The target is a GIY-YIG nuclease family protein from a Methanomassiliicoccales archaeon.

Target sequence: MRSSPGAYVLVVHLSAPAAIGVGSLGPISLEEGHYLYCGSAQAGLMPRLARHMRPDKKKHWHIDFLTCAGSALGALVLKGGKDTECRLADAVSDIPGVEPVGRGFGSSDCGCPTHLFHVRNDVPLSTVLDVLRSSFPNGDLNGQSI

Starting minibinder sequence: MSKDEIDFILEFFQNLIKLTGKPPPPIDPSKMSEEEIREFIRAMKEGKYGVFIDLTANTFTIFPEEELEEFRRQ

Computed backbone of the complex, before any changes:
């Protein structure tokens, strides 16, 4: 898993409301709570994810403004590239109690409205996992893994 | 840390155990007190651990800070 390419859903916690300036997107107001960010890495999935989880870094990408304001706790990962990233964003957008945040956030390379989502505090993790497993069958597409 | 945040992380780890059958040592949320889980969550927010669920392999991994730093040097 260390250097393979892949797509992911990053889980970020924001402990206080914040406003972040994200280039041409302008300021985005964020509530406290948990966020899901859909991304992909071609050259190295684990180096990318480890960088997201670093609390101190220079801000280069949209997501860096969020992970520096909050804490990246981990990610759900799977094989795939940019197409898989877009499919992840579509699947996450369908989760009950998950709301899109920031039009164009992280989605300039596809037609998705955004790749950033806020999770309502009463939405259990099992709901998120169940939807993502159903959309990307891994060990039980009638007993199969991807 | 709010009760909702604690409940979210606890359910996250419990679902990880269901998916894989075992947490990696030394972290086993099913054997941890609520206070021990709070300490682990604090460490995660400080960047000392990362939790990764591999949906393709149906596994998960917890990386301590030393291994995260190795990835960061790439």
């Amino acid at each position: 898993m260390r250097s393979s390419p892949g797509a992911y859903v990053l889980v970020v916690h924001l402990s206080a409301p914040a406003a972040i300036g994200v280039g041409s997107l302008g300021p985005i107001s964020l509530e406290e709570g948990h966020y899901l960010y859909c991304g992909s890495a071609q050259a190295g999935l684990m180096p990318r994810l480890a960088r997201h989880m670093r609390p101190d870094k220079k801000k280069h990408w949209h997501i860096d403004f969020l992970t520096c304001a909050g804490s990246a706790l981990g990610a759900l990962v799977l094989k795939g590239g940019k197409d898989t990233e877009c499919r992840l964003a579509d699947a996450v957008s369908d989760i009950p109690g998950v709301e899109p945040v920031g039009r164009g956030f992280g989605s300039s390379d596809c037609g998705c409205p955004t790749h950033l989502f806020h999770v309502r505090n009463d939405v259990p993790l099992s709901t998120v996992l169940d939807v993502l497993r159903s959309s990307f069958p891994n060990g039980d597409l009638n007993g199969q893994s991807i | 840390m709010s009760k909702d945040e604690i409940d979210f992380i606890l359910e996250f780890f419990q679902n990880l155990i269901k998916l894989t059958g075992k947490p990696p040592p030394p972290i086993d949320p099913s054997k941890m007190s609520e206070e021990e889980i709070r300490e682990f969550i604090r460490a995660m927010k400080e960047g000392k651990y990362g939790v990764f669920i591999d949906l393709t392999a149906n596994t998960f991994t917890i990386f301590p800070e030393e291994e995260l730093e190795e990835f960061r040097r790439q």

All structures and binding effects described here are computed predictions, and none is an experimental measurement.

What happens when L68F puts an aromatic ring in the binder's third helix? Predicted affinity is lower. Binder L68 rests against target A50, whereas the phenylalanine candidate cannot be placed on the target with confidence. The ring may be too bulky for this spot. The starting design remains the parent, the best design so far and the basis for the next candidate.

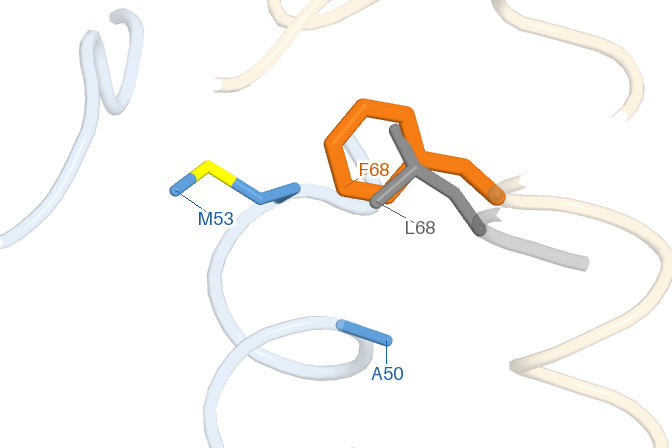
Binder L68F near target A50 and M53, with the old side chain gray, the new one orange and target residues blue. Throughout, dashed lines are the polar contacts of just the one model drawn; some don't hold up in repeat predictions, and the text doesn't count them.

How does the binder respond to I41V/I53V, which trims isoleucines in its second helix and first strand? This candidate has higher predicted affinity and becomes the parent. Binder position 41 has no lasting target contact in either form. Binder V53, like the isoleucine, makes backbone hydrogen bonds with target A75 and V77 and lies against L76. These unchanged contacts do not explain the gain.

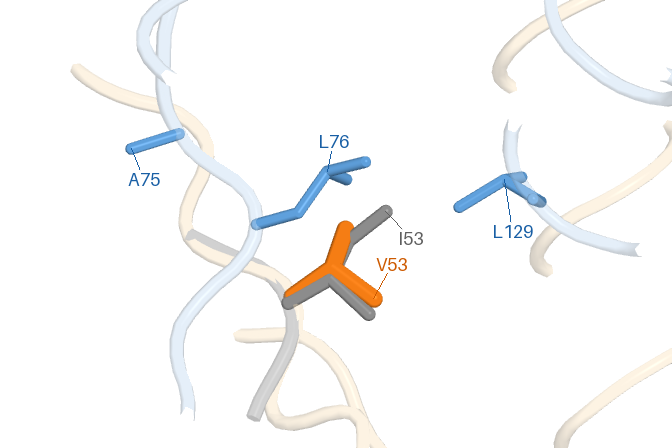
Binder I53V with target A75, L76 and L129.

What does L68F do in this new background? Predicted affinity is again lower, so leucine stays. Binder L68 only grazes target A50 in this parent, yet replacing it once more leaves the binding arrangement uncertain. Light contact, it seems, need not mean there is room for a larger side chain.

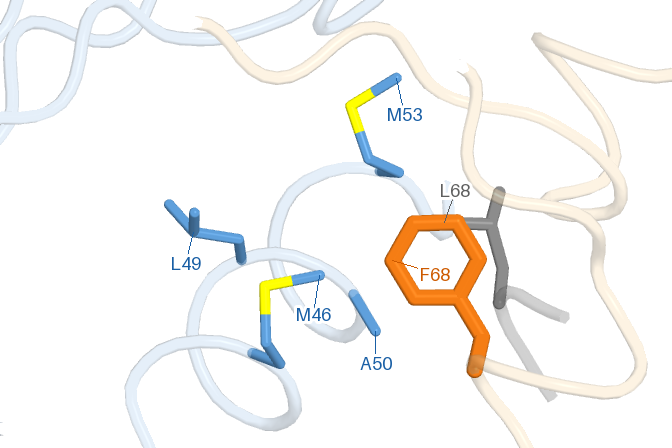
Binder L68F with target M46, L49, A50 and M53.

What comes of N15E/G21P, an acid in the binder's first helix and a proline in the following loop? The pair gives higher predicted affinity, and both mutations are kept. Binder N15 touched target S126; E15 also reaches L129, although it sits near the like-charged target D130. Binder L19 loses its contact with target R133, and position 21 has no persistent contact before or after. The longer side chain or a stiffer loop could be responsible, but their effects cannot be separated.

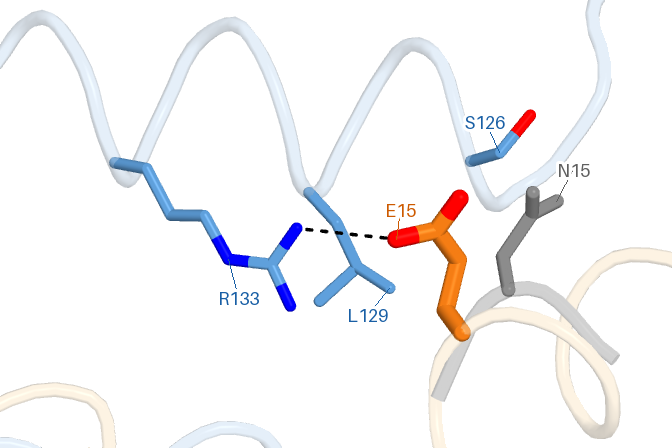
Binder N15E with target S126, L129 and R133.

How does K45L/D54F/F63M fare, with mutations in the binder's second helix and both strands? Predicted affinity is much lower, and the parent stands. In the parent, binder K45 lies against target H13 and S71 and has a backbone hydrogen bond to S71. Binder D54 meets target V77, and binder F63 meets target M46. The candidate has no reliable placement, so the loss cannot be traced to either removed charge or to the missing ring at 63.

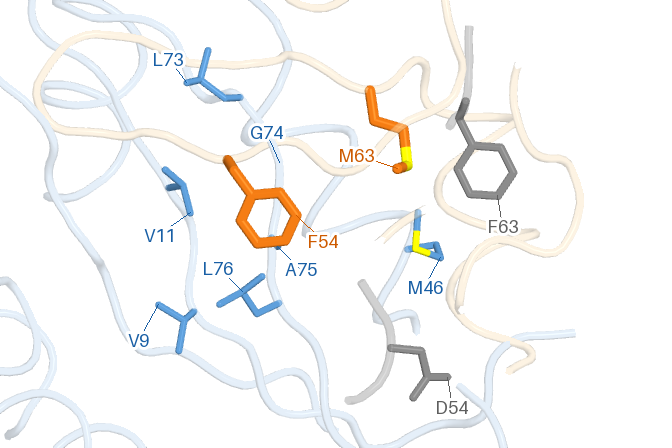
Binder D54F and F63M, laid onto the parent's pose, with target residues including M46, L73, A75 and L76.

What if P23T replaces a binder loop proline while R72E reverses a charge in the third helix? Together they give lower predicted affinity, and the candidate is dropped. Binder R72 sat near the like-charged target R54. E72 forms a salt bridge with it, and the hydrogen bond to the target backbone shifts from A50 to R51. Binder position 23 has no steady contact either way. Elsewhere, binder L19 regains target R133, while binder L55 loses target L132. The charge pairing looks favorable, so the cost may lie elsewhere.

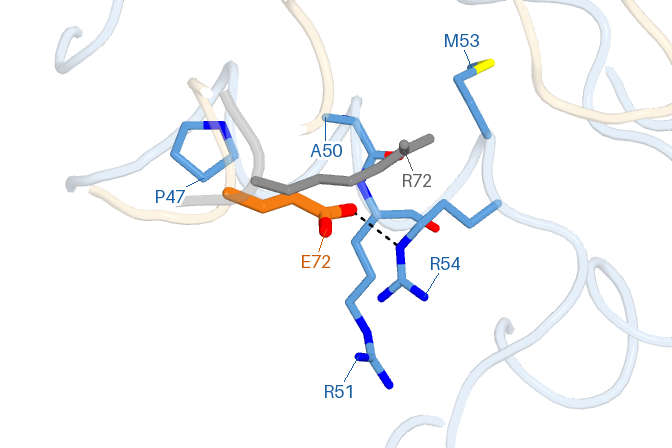
Binder R72E, made alongside P23T, with target A50, R51 and R54.

And R72E alone? Predicted affinity is higher, making this the new parent. Binder E72 lies against target A50, R51 and R54 and forms the salt bridge with R54, plausibly turning repulsion into attraction. Binder T56 also picks up contact with target K79. The comparison points to P23T as the previous candidate's liability, perhaps because that proline shapes the loop.

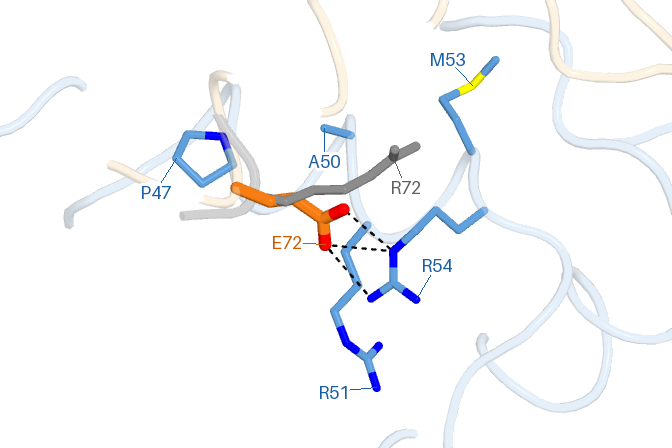
Binder R72E alone, with target P47, A50, R51, M53 and R54.

What is the effect of E5T/F8K/F52V, in the binder's first helix and first strand? The result is much lower predicted affinity, and none of the three is kept. In the parent, binder E5 hydrogen-bonds to target H13, F8 sits among target V11, H34, P124 and L125, and F52 covers target M46, L49, M53, G74 and A75. No dependable complex emerges for the candidate. Taking two rings away from largely nonpolar patches is a likely cause, though no single mutation can be blamed.

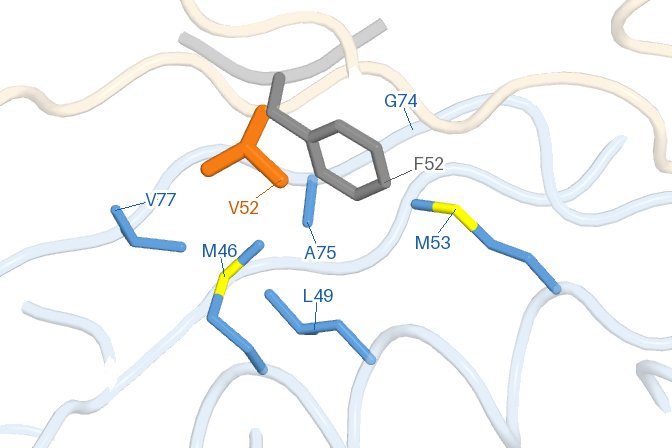
Binder F52V with target M46, L49, M53, G74, A75 and V77.

Where does E5D/L16F/N58G lead, altering the binder's first helix and second strand? It leads to much lower predicted affinity, leaving the parent in place. Binder E5 and N58 had hydrogen bonds to target H13 and R133 respectively, while L16 had no regular partner. Shortening one polar side chain and deleting another could cost those bonds, but the candidate's position on the target is too uncertain to tell.

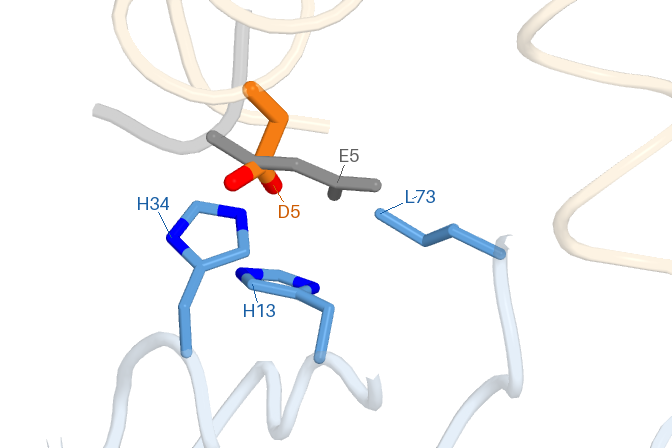
Binder E5D with target H13, H34 and L73.

What about I9F/M44I/K45Y, in the binder's first and second helices? Predicted affinity is higher, and all three are carried forward. Binder I9 only brushed target L73, whereas F9 presses against both L73 and L125. Binder I44 keeps the methionine's contact with target L73. Binder Y45 gives up the backbone hydrogen bond to target S71, but retains H13, adds H34 and L73, and hydrogen-bonds to H34. Binder E11 loses target P124. Fuller coverage of the target's leucines plausibly helps, though the credit belongs to the set.

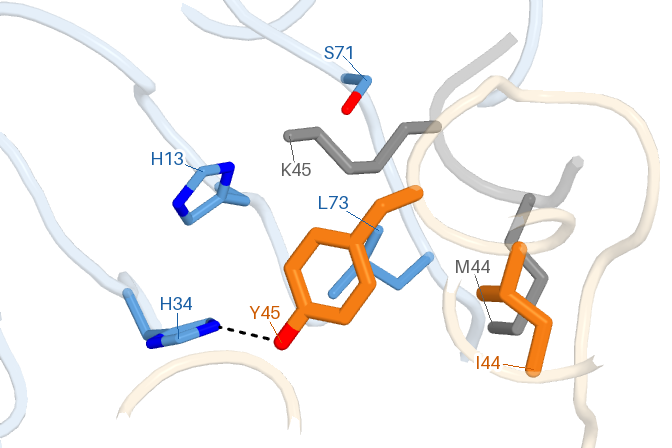
Binder K45Y and M44I with target H13, H34, S71 and L73.

How does F12I/T56D play out, in the binder's first helix and the loop between its strands? This pair has lower predicted affinity and is set aside. Binder F12 reached target L76, L125, S126 and L129, and I12 holds on to none of them. Binder D56 keeps the threonine's hydrogen bond to the backbone of target K79 and adds contact with L78, but binder N58 loses its bond to target R133. Either the missing ring or the altered loop could account for the decline.

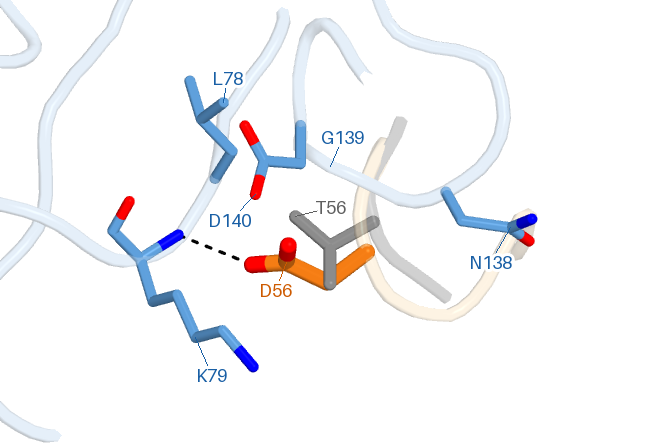
Binder T56D with target residues including L78, K79 and D140.

What does L16F, in the binder's first helix, do by itself? Predicted affinity comes out lower, so the parent is retained. Unlike the leucine, binder F16 reaches target R133, and binder E11 recovers target P124. These added contacts do not explain the result, a reminder that touching more of the target is not always a benefit.

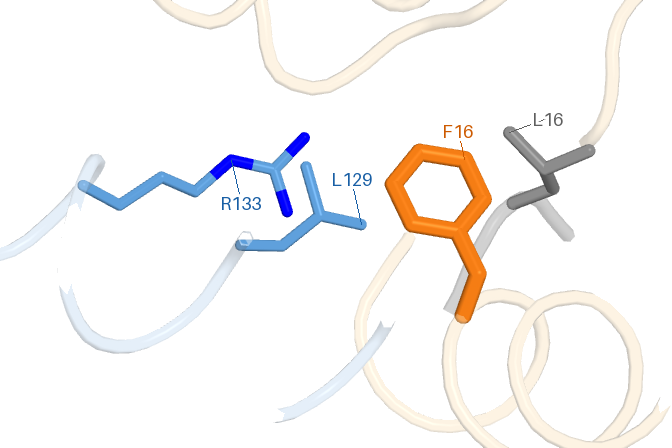
Binder L16F with target L129 and R133.

What follows from E5D/F8Y/E72S, spanning the binder's first and third helices? Predicted affinity is about the same, and the parent stays. Binder D5 still hydrogen-bonds to target H13. Binder Y8 keeps target P124 and L125 but loses V11, H34 and the backbone bond to L125, while binder S72 touches only target A50, without the salt bridge. Among other shifts, binder E11 gains a hydrogen bond to target S126, and binder F12 and L55 reach target R133 while losing L125 and L132 respectively. Gains and losses may roughly cancel.

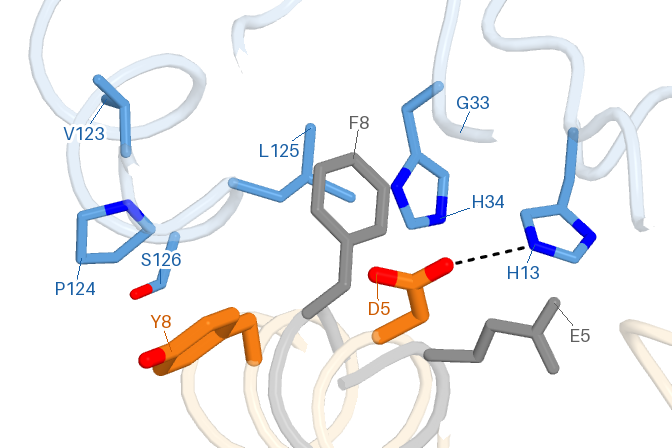
Binder F8Y and E5D with target residues including H13, H34, P124 and L125.

What happens when F12Y/F52W/F71Y exchanges aromatics in the binder's first helix, first strand and third helix? Predicted affinity is much lower, so the phenylalanines remain. Binder W52 and Y71 touch the same target residues as before, but Y12 only skims target L76 and loses L125, S126 and L129. Binder F9 also loses target L125, and binder L55 loses target L132. A hydroxyl may be unwelcome in the leucine-rich patch facing position 12, although the other mutations could contribute.

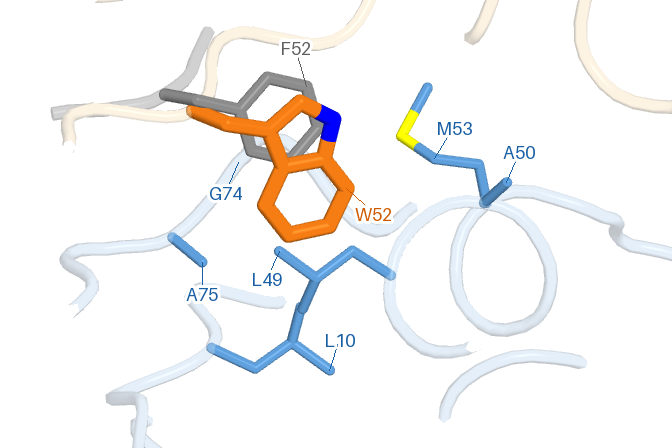
Binder F52W with target residues including L49, M53, G74 and A75.

How does lysine do in the binder's third helix, as E72K? This single mutation gives much lower predicted affinity and is not kept. The salt bridge to target R54 and the packing against A50, R51 and R54 disappear, leaving binder K72 near another positive charge. A new contact between binder F71 and target P47 does not compensate. Repulsion from target R54 would fit the results for both lysine and arginine.

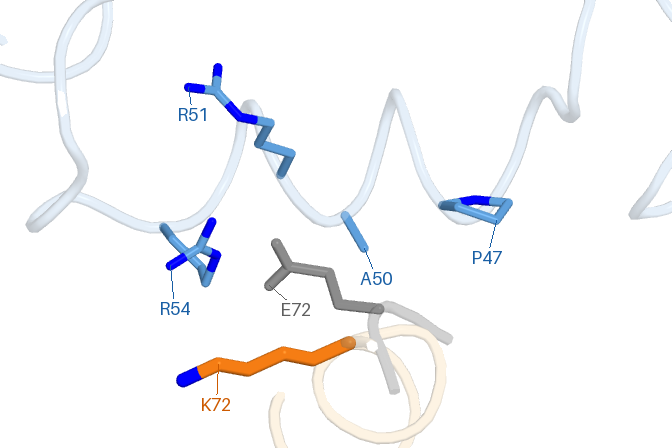
Binder E72K with target P47, A50, R51 and R54.

What does F8Y/L55F bring, in the binder's first helix and the loop after its first strand? Predicted affinity is much lower, and the parent is unchanged. Binder F8 lay against target V11, H34, P124 and L125, while binder L55 nestled among target L76, V77, L78 and L132, with a backbone hydrogen bond to V77. The candidate yields no trustworthy bound structure. Because F8Y was tolerated in an earlier combination, crowding by F55 is the likelier cause, but it was not tested alone.

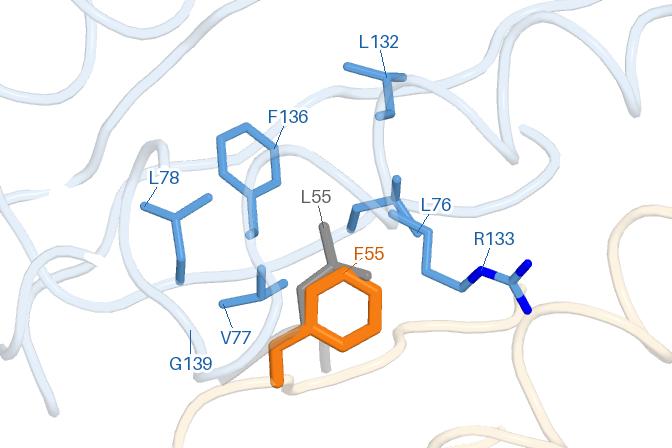
Binder L55F with target residues including L76, V77, L78 and L132.

The best design overall carries I9F/N15E/G21P/I41V/M44I/K45Y/I53V/R72E. Its predicted affinity is much higher than that of the starting design, and its interface is modelled with confidence.

Final sequence: MSKDEIDFFLEFFQELIKLTPKPPPPIDPSKMSEEEIREFVRAIYEGKYGVFVDLTANTFTIFPEEELEEFERQ

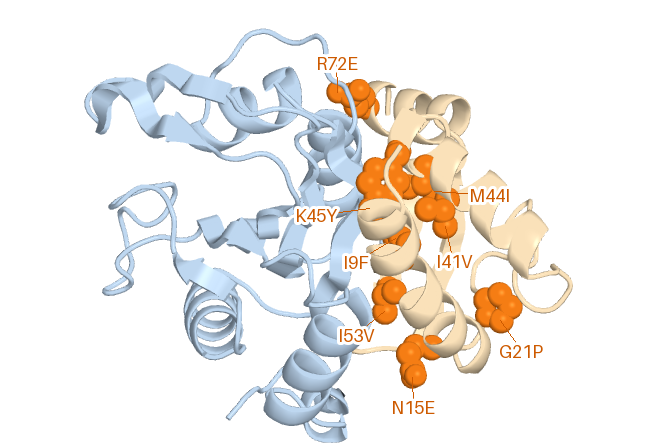
The final complex, with the target pale blue, the binder pale orange and side chains that differ from the start as orange spheres.

Against this target, the predictions favor a binder whose V51, V53 and L55 pair backbone to backbone with target L73, A75 and V77, flanked by well-fitted nonpolar side chains. Binder phenylalanines at 8, 9 and 12 gather around target L125, and binder F52 covers target L49 and M53. Binder I44 and Y45 meet target L73, with the tyrosine also hydrogen-bonding to H34. Polar binder residues at 5, 56 and 58 supply hydrogen bonds to target H13, the K79 backbone and R133. At binder position 72, glutamate is favored opposite target R54, though serine is tolerated in one combination.

The predictions argue against a positive charge at binder position 72, phenylalanine at 16 or 68, and threonine in place of P23. With less certainty, since these mutations came in groups, they also discourage enlarging L55, replacing F12 or F52, and removing the ring at position 8.